Picture a tyrosine near the end of a helix, just before the chain turns into a loop that carries an arginine. Beside it on the surface runs a strand rich in aromatic side chains. What should a binder bring to such a place? The target is Immunity protein 35 from Kibdelosporangium, possibly one domain of the full protein; immunity proteins generally protect bacteria from toxins. The binder is a nanobody, a single antibody domain that makes most of its contacts through three loops, CDR1 to CDR3.

Every structure here is modelled, and whether a substitution strengthens, weakens or preserves binding is a computed verdict, not a measurement.

Target sequence: MSDINAQVAEQAPRLFATVVTTGSGETTIIGWGMEFEDSAYMVTADGRNQYFLAEAENALMYIRSGPDVTPDLVFLDSRD
Starting binder sequence: QVQLQESGGGLVQAGGSLRLSCAASGSIFSIEGAGWYRQAPGKEREQVAGINGDGDTDYADSVKGRFTISRDNDTVYLQMNSLKPEDTAVYYCAALVLLSEETNILHEYWGQGTQVTVSS

A model of the two together, with the target as the first chain:
């Protein structure tokens, strides 16, 4: 039982979100995704678009929305 | 089958200009975002310019004011002015491509690279 759970956990992709922060400090989640060893997959927060990427960091280029916006990548694999 | 092909690289003297192009071939609906990356020997690949579907651009600090990214539905461009020897690298384009207007699935494709060499 626990051996299967441990095996799955060891092979799990890294979960992430992409966010943008405005100059005023307001943060908005743009997408949710999984990063594998050689690829990443992201869906936009509204569930409408799906991105197949070489790695999660590449999403930052595509979600950029103006010079006053800072995109960031946030991994969520540390849960307590 | 979608392929990206860079062109416009070559040898240029410092202070000169080059215009890189990246054409998408195959059956595509649109390029929804794109970027230019470069890699010099012994260095990590770095992003130098990006453009999203809304036309918003971003640039690495080392190229701001000298490089301009643009794109249309099937081609991405990088205008490179005031070139310096430290700009010498293989330049790659990457694009987020929508293959059909009936899908919401976007795939990132990469080109094979084009050499830019800036001599002093």
């Amino acid at each position: 039982m626990s051996d299967i759970n441990a095996q799955v956990a060891e092979q799990a992709p890294r979960l992430f979100a992409t966010v943008v922060t405005t100059g005023s400090g307001e943060t908005t989640i743009i997408g949710w995704g999984m990063e594998f060893e050689d690829s990443a997959y992201m869906v936009t927060a509204d569930g409408r678009n799906q991105y197949f990427l070489a790695e999660a960091e590449n999403a930052l280029m595509y979600i950029r929305s103006g010079p006053d916006v800072t995109p960031d990548l946030v991994f969520l694999d540390s849960r307590d | 089958q979608v392929q990206l092909q860079e062109s416009g690289g070559g040898l240029v003297q410092a202070g000169g200009s080059l215009r890189l192009s990246c054409a998408a071939s195959g059956s595509i609906f649109s390029i929804e975002g794109a970027g230019w990356y470069r890699q010099a020997p012994g260095k990590e690949r770095e992003q130098v310019a990006g453009i999203n579907g809304d036309g918003d651009t971003d640039y690495a600090d080392s190229v701001k004011g000298r490089f301009t990214i643009s794109r249309d539905n099937d081609t991405v461009y990088l205008q490179m002015n005031s070139l310096k020897p430290e700009d010498t690298a293989v330049y790659y384009c990457a694009a987020l491509v929508l293959l059909s207007e009936e899908t919401n699935i976007l795939h990132e494709y990469w080109g094979q690279g084009t050499q830019v060499t800036v001599s002093s």

Numbering simply counts along each chain. The tyrosine is target Tyr62, the arginine is Arg64, and the strand is Asn49 to Leu53. In the starting design, binder CDR3 pairs with that strand, CDR2 reaches toward Arg64, and the framework residues Tyr37 and Gln47 rest on target Met61. This design is the first baseline. Each variant is built on the current baseline and replaces it only if predicted to be better.

Problem: Binder Leu96, in CDR3, nestles against target Tyr51 and Tyr62. Take the L96Q variant. Is it predicted to improve on the baseline?

Solution: No, it is a predicted step backward. The model gives no reliable placement for Gln96, so its new contacts can't be read. A likely reason is polarity: glutamine offers two aromatic rings a less greasy surface than leucine does.

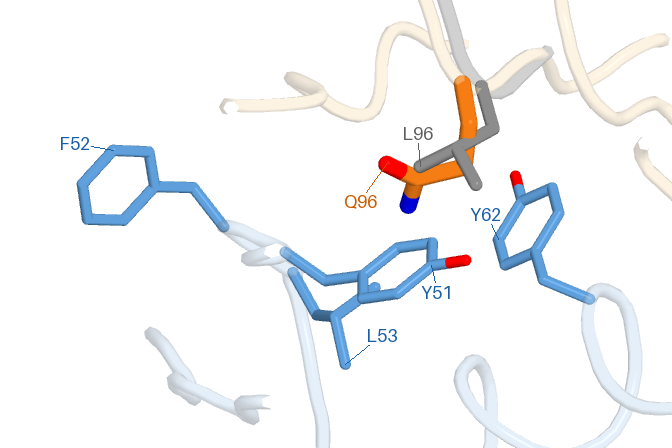
Close-up of L96Q, with the old side chain in gray, the new one in orange, and target residues Tyr51, Phe52, Leu53 and Tyr62 in blue. In every panel, a dashed line is a polar contact in that particular model; some don't hold up in repeat predictions, and the text doesn't count them.

Problem: Now four substitutions arrive together: N52L, D56Q, L96Y and H107M. In CDR2, Asn52 packs against target Tyr62 and its side chain hydrogen-bonds to the backbone of Arg64, while Asp56 packs against Ser65 and its side chain bonds to the backbone of Gly66. In CDR3, Leu96 covers Tyr51 and Tyr62, and His107 lies against Phe52. How does this variant bind compared with the baseline?

Solution: Much more weakly, by prediction. The modelled pose is too uncertain to show what the new residues touch. Leucine cannot make Asn52's hydrogen bond, which may contribute, but nothing here separates the four changes.

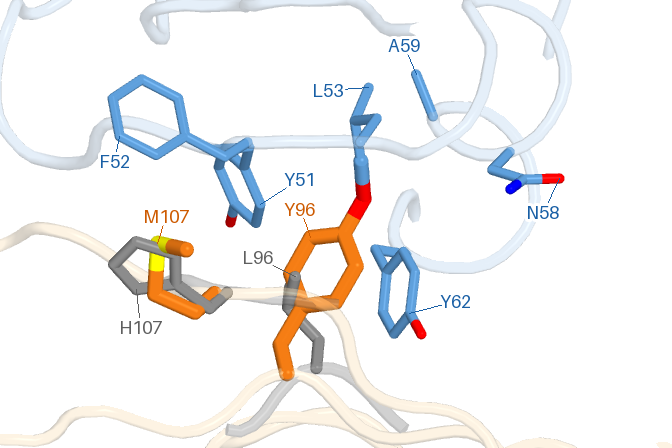
Close-up of L96Y and H107M, with target residues Tyr51, Phe52, Leu53, Asn58, Ala59 and Tyr62.

Problem: Consider G35N, G50A, A94T and N104S. Binder Gly35 and Gly50 only graze target Met61, and Ala94 only grazes Tyr62. Asn104 does far more: its side chain hydrogen-bonds to the backbone of Arg48, it packs against Asn49, and its backbone pairs with that of Gln50. What is the likely effect?

Solution: Likely a loss in predicted binding. The new contacts can't be trusted in this model. Serine is shorter than asparagine, so it may fail to reach the same partners, though the other three substitutions could share the blame.

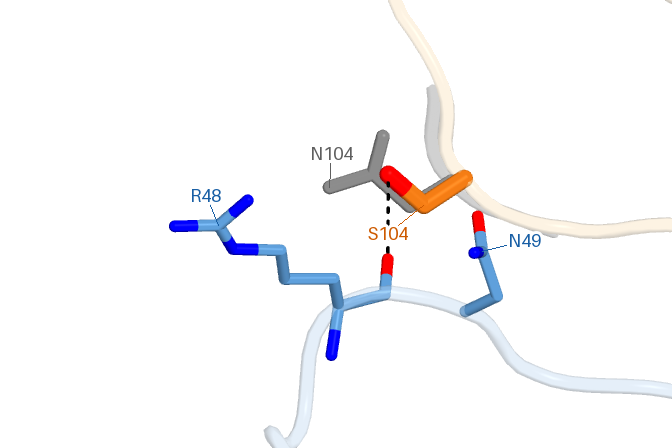
Close-up of N104S, with target residues Arg48 and Asn49.

Problem: Binder Glu108 sits at the far end of the CDR3 contact. Its backbone pairs with that of target Phe52, and its side chain hydrogen-bonds to the backbone of Ala54 and to the side chains of Asn58 and Tyr62. It also packs against Leu53, Asn58 and Tyr62. Does E108S damage binding?

Solution: It does; binding is predicted to suffer badly. No dependable pose emerges for Ser108. Since this substitution stands alone, the loss belongs to it. Serine is smaller and uncharged, and probably cannot replace glutamate's set of hydrogen bonds.

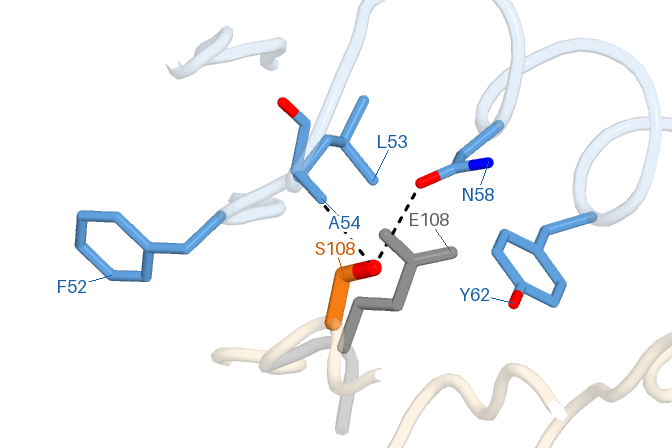
Close-up of E108S, with target residues Phe52, Leu53, Ala54, Asn58 and Tyr62.

Problem: Next come G33Y, A94M, N104T and I105H. Binder Gly33, in CDR1, and Ala94 each make slight contact with target Tyr62. Asn104 holds Arg48, Asn49 and Gln50 as before, and Ile105 packs against Gln50 and Phe52. Would you expect this variant to improve on the baseline?

Solution: The prediction says no, and by a wide margin. The model is unsure where the new side chains go. Tyrosine and methionine are much larger than the glycine and alanine they replace, so crowding near Tyr62 is a plausible cause, but it remains one suspect among several.

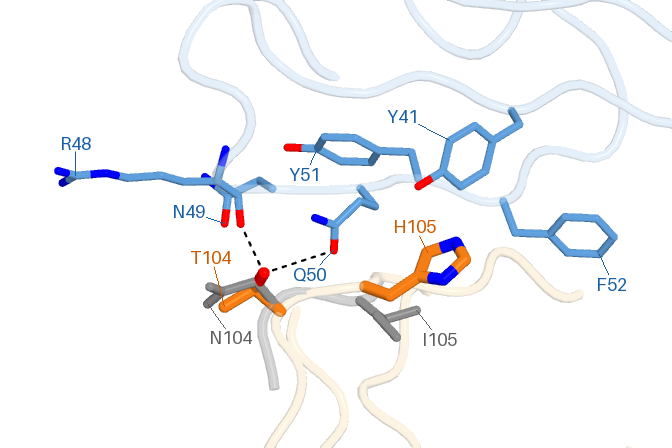
Close-up of N104T and I105H, with target residues Tyr41, Arg48, Asn49, Gln50, Tyr51 and Phe52.

Problem: The A34E and L96T variant changes two places. Binder Ala34, in CDR1, lightly meets target Met61 and Tyr62; Leu96 packs against Tyr51 and Tyr62. How does the variant bind compared with the baseline?

Solution: More weakly, according to the prediction. Again the pose is too vague for its contacts to be read. Threonine is smaller and more polar than leucine, so it probably covers the two tyrosines less well. Glu34 may also do harm, and this pair cannot tell us how much.

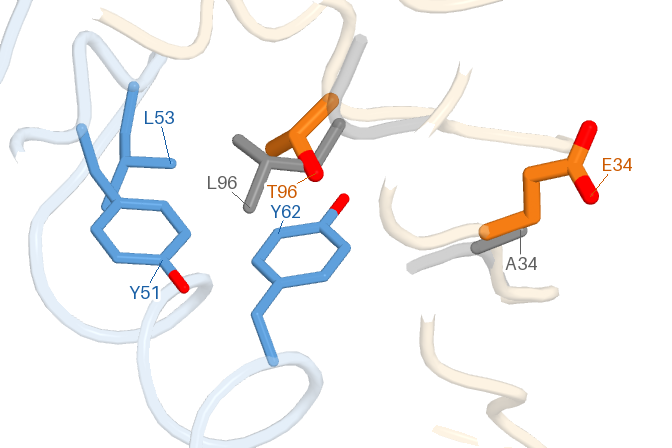
Close-up of L96T and A34E, with target residues Tyr51, Leu53 and Tyr62.

Problem: Look again at binder Asp56, which packs against target Ser65 and whose side chain hydrogen-bonds to the backbone of Gly66. What is the likely effect of D56T on its own?

Solution: Likely no real change; the predicted binding is about the same, and the baseline keeps Asp56. Thr56 still hydrogen-bonds to the backbone of Gly66 and now packs against Gly66 instead of Ser65. Threonine's hydroxyl can hydrogen-bond too, so the negative charge is apparently not essential here.

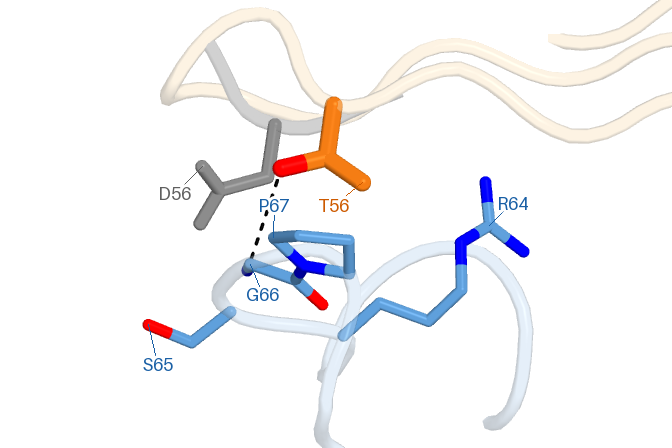
Close-up of D56T, with target residues Arg64, Ser65, Gly66 and Pro67.

Problem: Binder Ile105 spreads over target Gln50 and Phe52. The I105A variant trims it to a small side chain. Does that damage binding?

Solution: It doesn't; binding is predicted to improve, and Ala105 enters the baseline. The alanine keeps its contact with Phe52 and gives up the one with Gln50. Fewer contacts don't explain a gain. Perhaps the smaller side chain simply relieves some crowding.

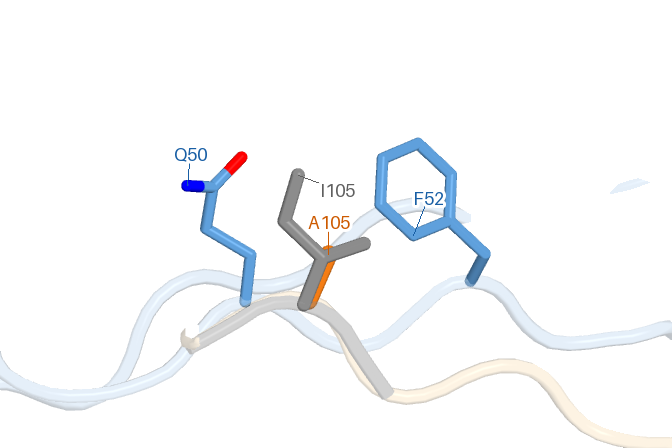
Close-up of I105A, with target residues Gln50 and Phe52.

Problem: On this new baseline, try G33A with D58Y. Binder Gly33 barely meets target Tyr62. Asp58, in CDR2, packs against Arg64 and forms a salt bridge with it, which the substitution must give up. Is the variant predicted to be an improvement?

Solution: Yes, an improvement by prediction, and both substitutions are carried forward. Ala33 now packs against Tyr62, and Tyr58 packs against Arg64 without the salt bridge, while Asn52 loses its packing on Tyr62. An aromatic ring can interact favorably with arginine's long, charged side chain, which may make up for the lost ion pair. How the gain divides between the two is unknown.

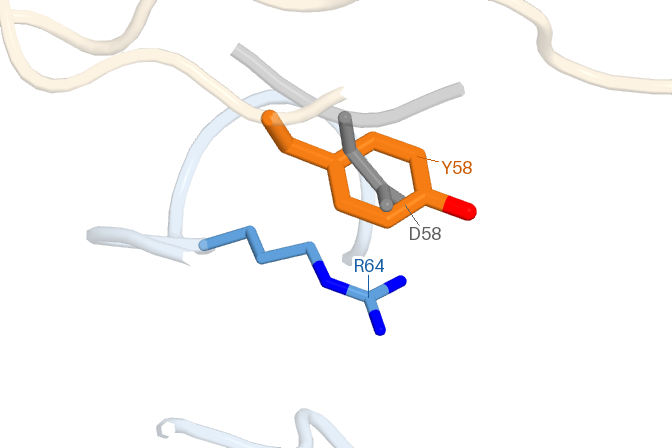
Close-up of D58Y, with target residue Arg64.

Problem: Four substitutions follow: N52H, Y58K, A105V and H107F. In the baseline, binder Asn52's side chain hydrogen-bonds to the backbone of target Arg64, Tyr58 packs against Arg64, and Ala105 and His107 both pack against Phe52. How does this variant compare?

Solution: It is predicted to bind more weakly. His52 packs against Arg64 but loses the hydrogen bond. Lys58 leaves Arg64 and bonds to the backbones of Leu60 and Ile63. Val105 touches Gln50 and Phe52, and Phe107 stays on Phe52. Elsewhere, binder Asp54 gains a salt bridge with Arg64, while Asp56 loses Ser65 and Asn104 loses its side-chain hydrogen bond to Gln50. A lysine near Arg64 puts two positive charges in one neighborhood, a possible cost.

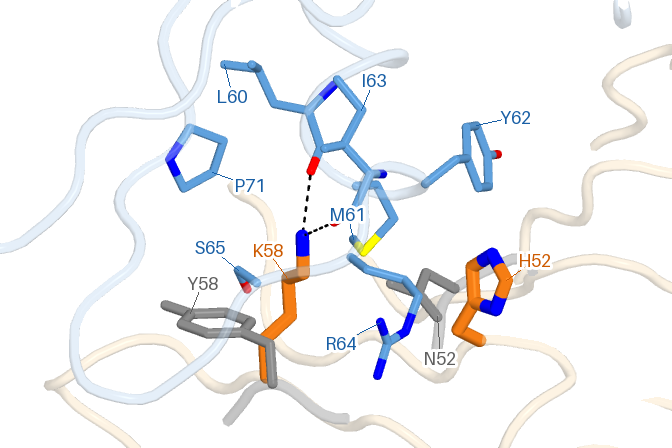
Close-up of Y58K and N52H, with target residues Leu60, Met61, Tyr62, Ile63, Arg64, Ser65 and Pro71.

Problem: What is the likely effect of D56Y, Y58Q, A94Y and E108M together? Binder Asp56 packs against target Ser65, Tyr58 against Arg64, and Ala94 brushes Met61 and Tyr62. Glu108 still holds Phe52, Leu53, Ala54, Asn58 and Tyr62 through its packing and hydrogen bonds.

Solution: Likely a large loss in predicted binding. The model offers no firm contacts for the new residues. Methionine cannot supply glutamate's side-chain hydrogen bonds, which fits the heavy loss predicted for E108S alone, though the other substitutions may add to it.

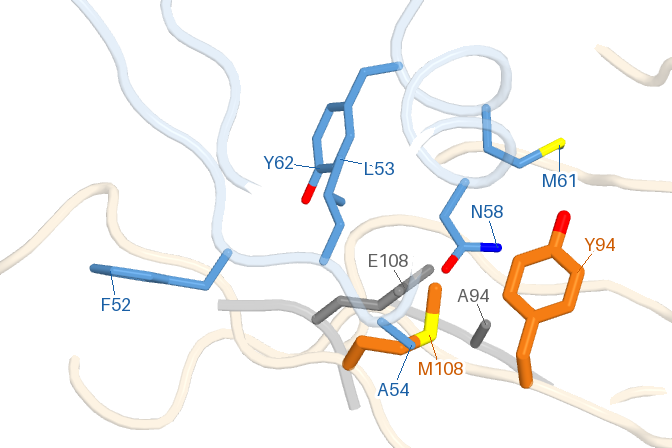
Close-up of E108M and A94Y, with target residues Phe52, Leu53, Ala54, Asn58, Met61 and Tyr62.

Problem: Another group combines D56T, Y58G, N104L and E108T. Binder Asp56 and Tyr58 contact target Ser65 and Arg64 respectively. Asn104 packs against Arg48 and Asn49, its backbone pairs with that of Gln50, and its side chain hydrogen-bonds to the backbone of Arg48 and to Gln50. Glu108 keeps all its earlier partners. Is binding damaged?

Solution: It is, and severely, by prediction. The new interface can't be resolved with confidence. Leucine cannot form Asn104's side-chain hydrogen bonds, and that is a reasonable suspicion, but the group doesn't isolate it.

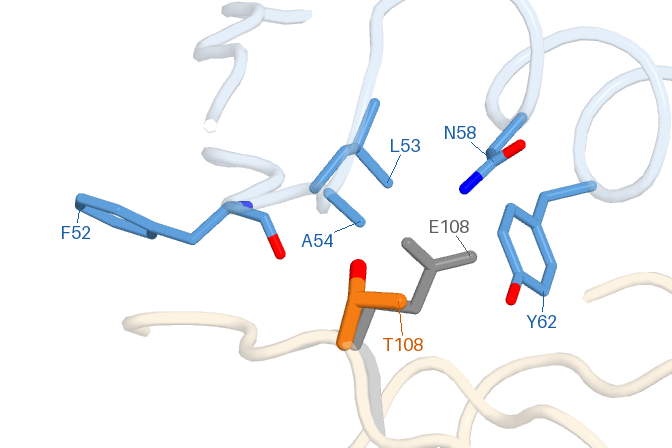
Close-up of E108T, with the variant laid onto the earlier design's pose and target residues Phe52, Leu53, Ala54, Asn58 and Tyr62.

Problem: Now take F29V, E32N, T57E and H107Y. Binder Phe29 and Glu32, both in CDR1, have no steady contact with the target. Thr57, in CDR2, barely reaches target Gly66, and His107 packs against Phe52. Does the prediction favor this variant over the baseline?

Solution: Yes, it is a predicted improvement, and all four substitutions join the baseline. The contacts hardly move: Val29 and Asn32 still lack steady ones, Glu57 barely reaches Gly66, and Tyr107 packs against Phe52. Tyrosine's larger aromatic ring may suit Phe52, but the contacts don't settle which substitution matters.

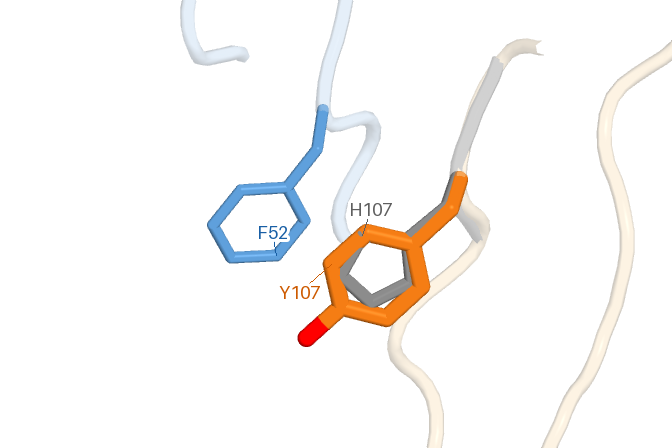
Close-up of H107Y, with target residue Phe52.

Problem: How does the G35S, N52I, Y58N and L106I variant bind compared with this baseline? Binder Gly35 grazes target Met61, Asn52's side chain hydrogen-bonds to the backbone of Arg64, and Tyr58 packs against Arg64. Leu106 packs against Asn49 and Tyr51, and its backbone pairs with those of Gln50 and Phe52.

Solution: Far more weakly, by prediction. Ile106 keeps every contact of Leu106, and Ser35 makes only light contact with Met61 and Tyr62. Ile52 packs against Tyr62 and Arg64 without the hydrogen bond, and Asn58 merely grazes Met61. Asp56 moves from Ser65 to a salt bridge with Arg64, and Thr103's backbone bonds to Gln50, while Asn104 loses its packing on Arg48 and Ala105 its packing on Phe52. Losing Tyr58's aromatic ring beside Arg64 may be part of the cost.

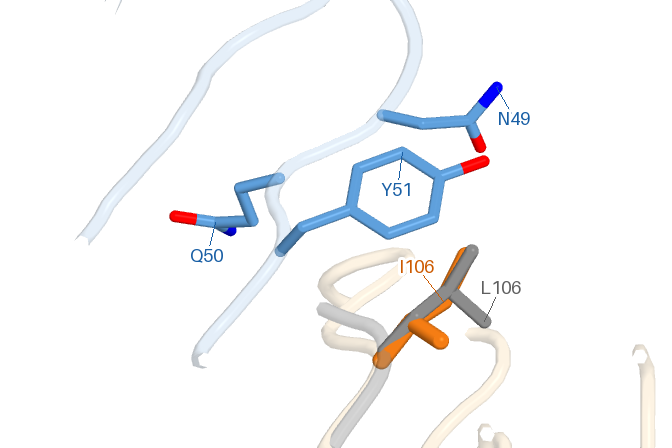
Close-up of L106I, with target residues Asn49, Gln50 and Tyr51.

Problem: Binder Tyr107 packs against target Phe52. What is the likely effect of Y107M, tested alone?

Solution: Likely a loss in predicted binding. Met107 still packs against Phe52, so the contact survives in a different form. Nearby, Thr103's backbone gains a hydrogen bond to Gln50, Asn104 loses its packing on Arg48, and Ala105 loses Phe52. Methionine is greasy but not aromatic, which suggests that a ring is the better partner for Phe52.

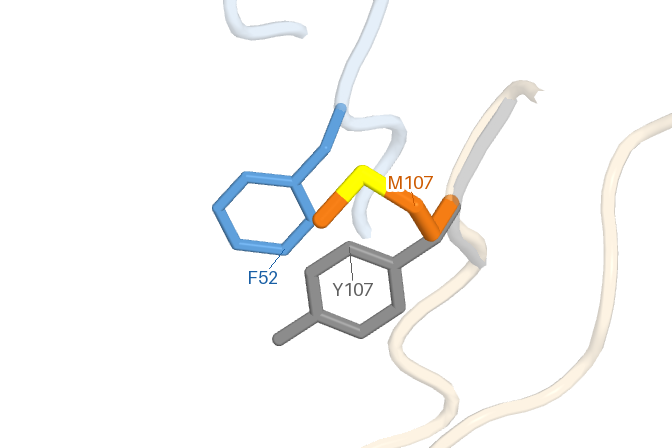
Close-up of Y107M, with target residue Phe52.

Problem: Assess E57T, Y58N, A105V and Y107S. Binder Glu57 barely touches target Gly66, Tyr58 packs against Arg64, and Ala105 and Tyr107 both pack against Phe52. Does this combination harm binding?

Solution: It does; binding is predicted to weaken. Thr57 still barely touches Gly66 and Asn58 still packs against Arg64, but Val105 shifts to Gln50 and Ser107 only skims Phe52. Serine is probably too small to cover that ring, although the loss belongs to the whole group.

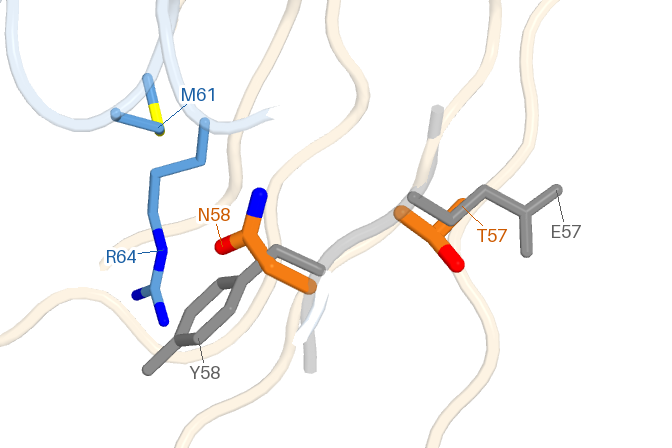
Close-up of Y58N and E57T, with target residues Met61 and Arg64.

Problem: The N104R and Y107S variant alters two CDR3 residues. Binder Asn104 packs against target Arg48 and Asn49, pairs its backbone with that of Gln50, and uses its side chain to hydrogen-bond to the backbone of Arg48 and to Gln50. Tyr107 packs against Phe52. Is this predicted to beat the baseline?

Solution: No, it falls far behind in the prediction. Arg104 keeps the packing and the backbone pairing but loses both side-chain hydrogen bonds. Ser107 scarcely meets Phe52, and Thr103's backbone gains a bond to Gln50. Arginine also brings a positive charge close to Arg48, which may be unfavorable.

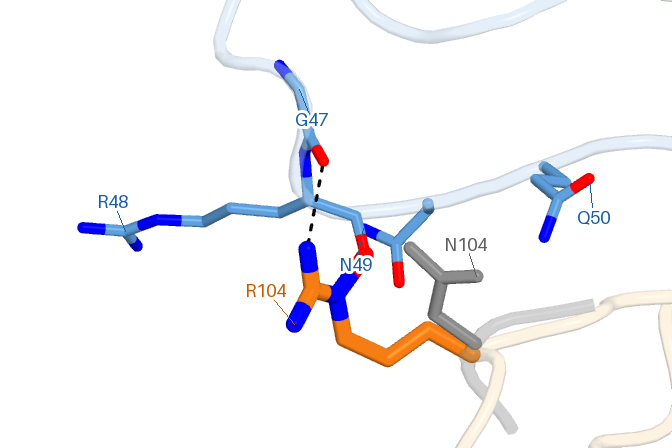
Close-up of N104R, with target residues Gly47, Arg48, Asn49 and Gln50.

Problem: Finally, consider L106A with Y107K. Binder Leu106 packs against target Asn49 and Tyr51 while its backbone pairs with Gln50 and Phe52; Tyr107 packs against Phe52. How does the variant bind?

Solution: Much more weakly than the baseline, by prediction. Ala106 keeps the backbone pairing but loses the packing on Asn49 and Tyr51. Lys107 still packs against Phe52, and Asn104 loses Arg48. Alanine is probably too small to cover Tyr51, though Lys107 may also contribute.

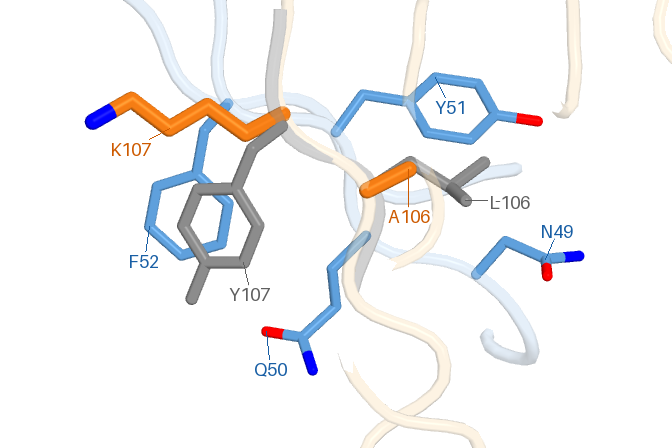
Close-up of L106A and Y107K, with target residues Asn49, Gln50, Tyr51 and Phe52.

The overall best is therefore the baseline that carries F29V, E32N, G33A, T57E, D58Y, I105A and H107Y. It is predicted to bind far better than the starting design.

Final binder sequence: QVQLQESGGGLVQAGGSLRLSCAASGSIVSINAAGWYRQAPGKEREQVAGINGDGDEYYADSVKGRFTISRDNDTVYLQMNSLKPEDTAVYYCAALVLLSEETNALYEYWGQGTQVTVSS

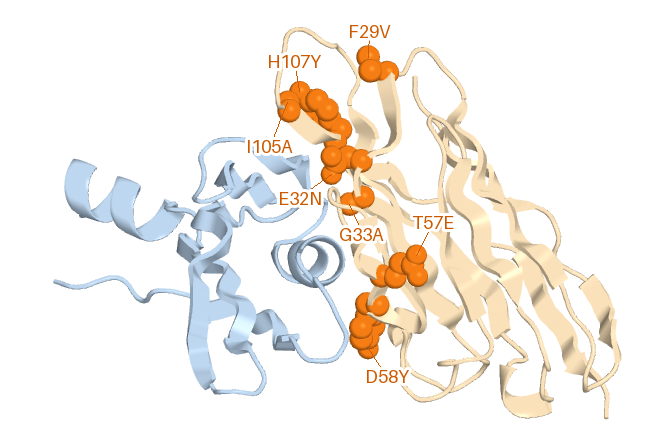
The whole final complex, with the target in pale blue, the binder in pale orange, and the side chains that differ from the start as orange spheres.

What, then, does this target want from a binder? Above all, the predictions favor a CDR3 that pairs with the strand from Asn49 to Leu53. At its end, position 108 calls for glutamate: serine alone costs a great deal, and the groups containing methionine or threonine also fare far worse. Position 96 favors a greasy leucine against Tyr51 and Tyr62; glutamine alone is worse. Position 107 favors an aromatic residue against Phe52, with tyrosine ahead of methionine in a direct comparison. At 105, small alanine is preferred to isoleucine.

Other preferences are less certain, because they rest on grouped substitutions. Asparagine at 104, with its side-chain hydrogen bonds, and leucine at 106 look worth keeping, as does asparagine at 52, which bonds to the backbone of Arg64. Tyrosine at 58 seems to suit Arg64, and alanine at 33 suits Tyr62, but they arrive together. Position 56 looks more forgiving, since threonine alone matches aspartate in the starting design. No credit can be assigned to the changes at 29, 32 and 57, and Tyr37 and Gln47 are never tested.

What should be avoided? The predictions speak against losing Glu108's hydrogen bonds or putting a polar side chain in place of Leu96. More tentatively, they advise against bulk or charge where small residues sit close to Met61 and Tyr62, and against added positive charge near Arg48 or Arg64.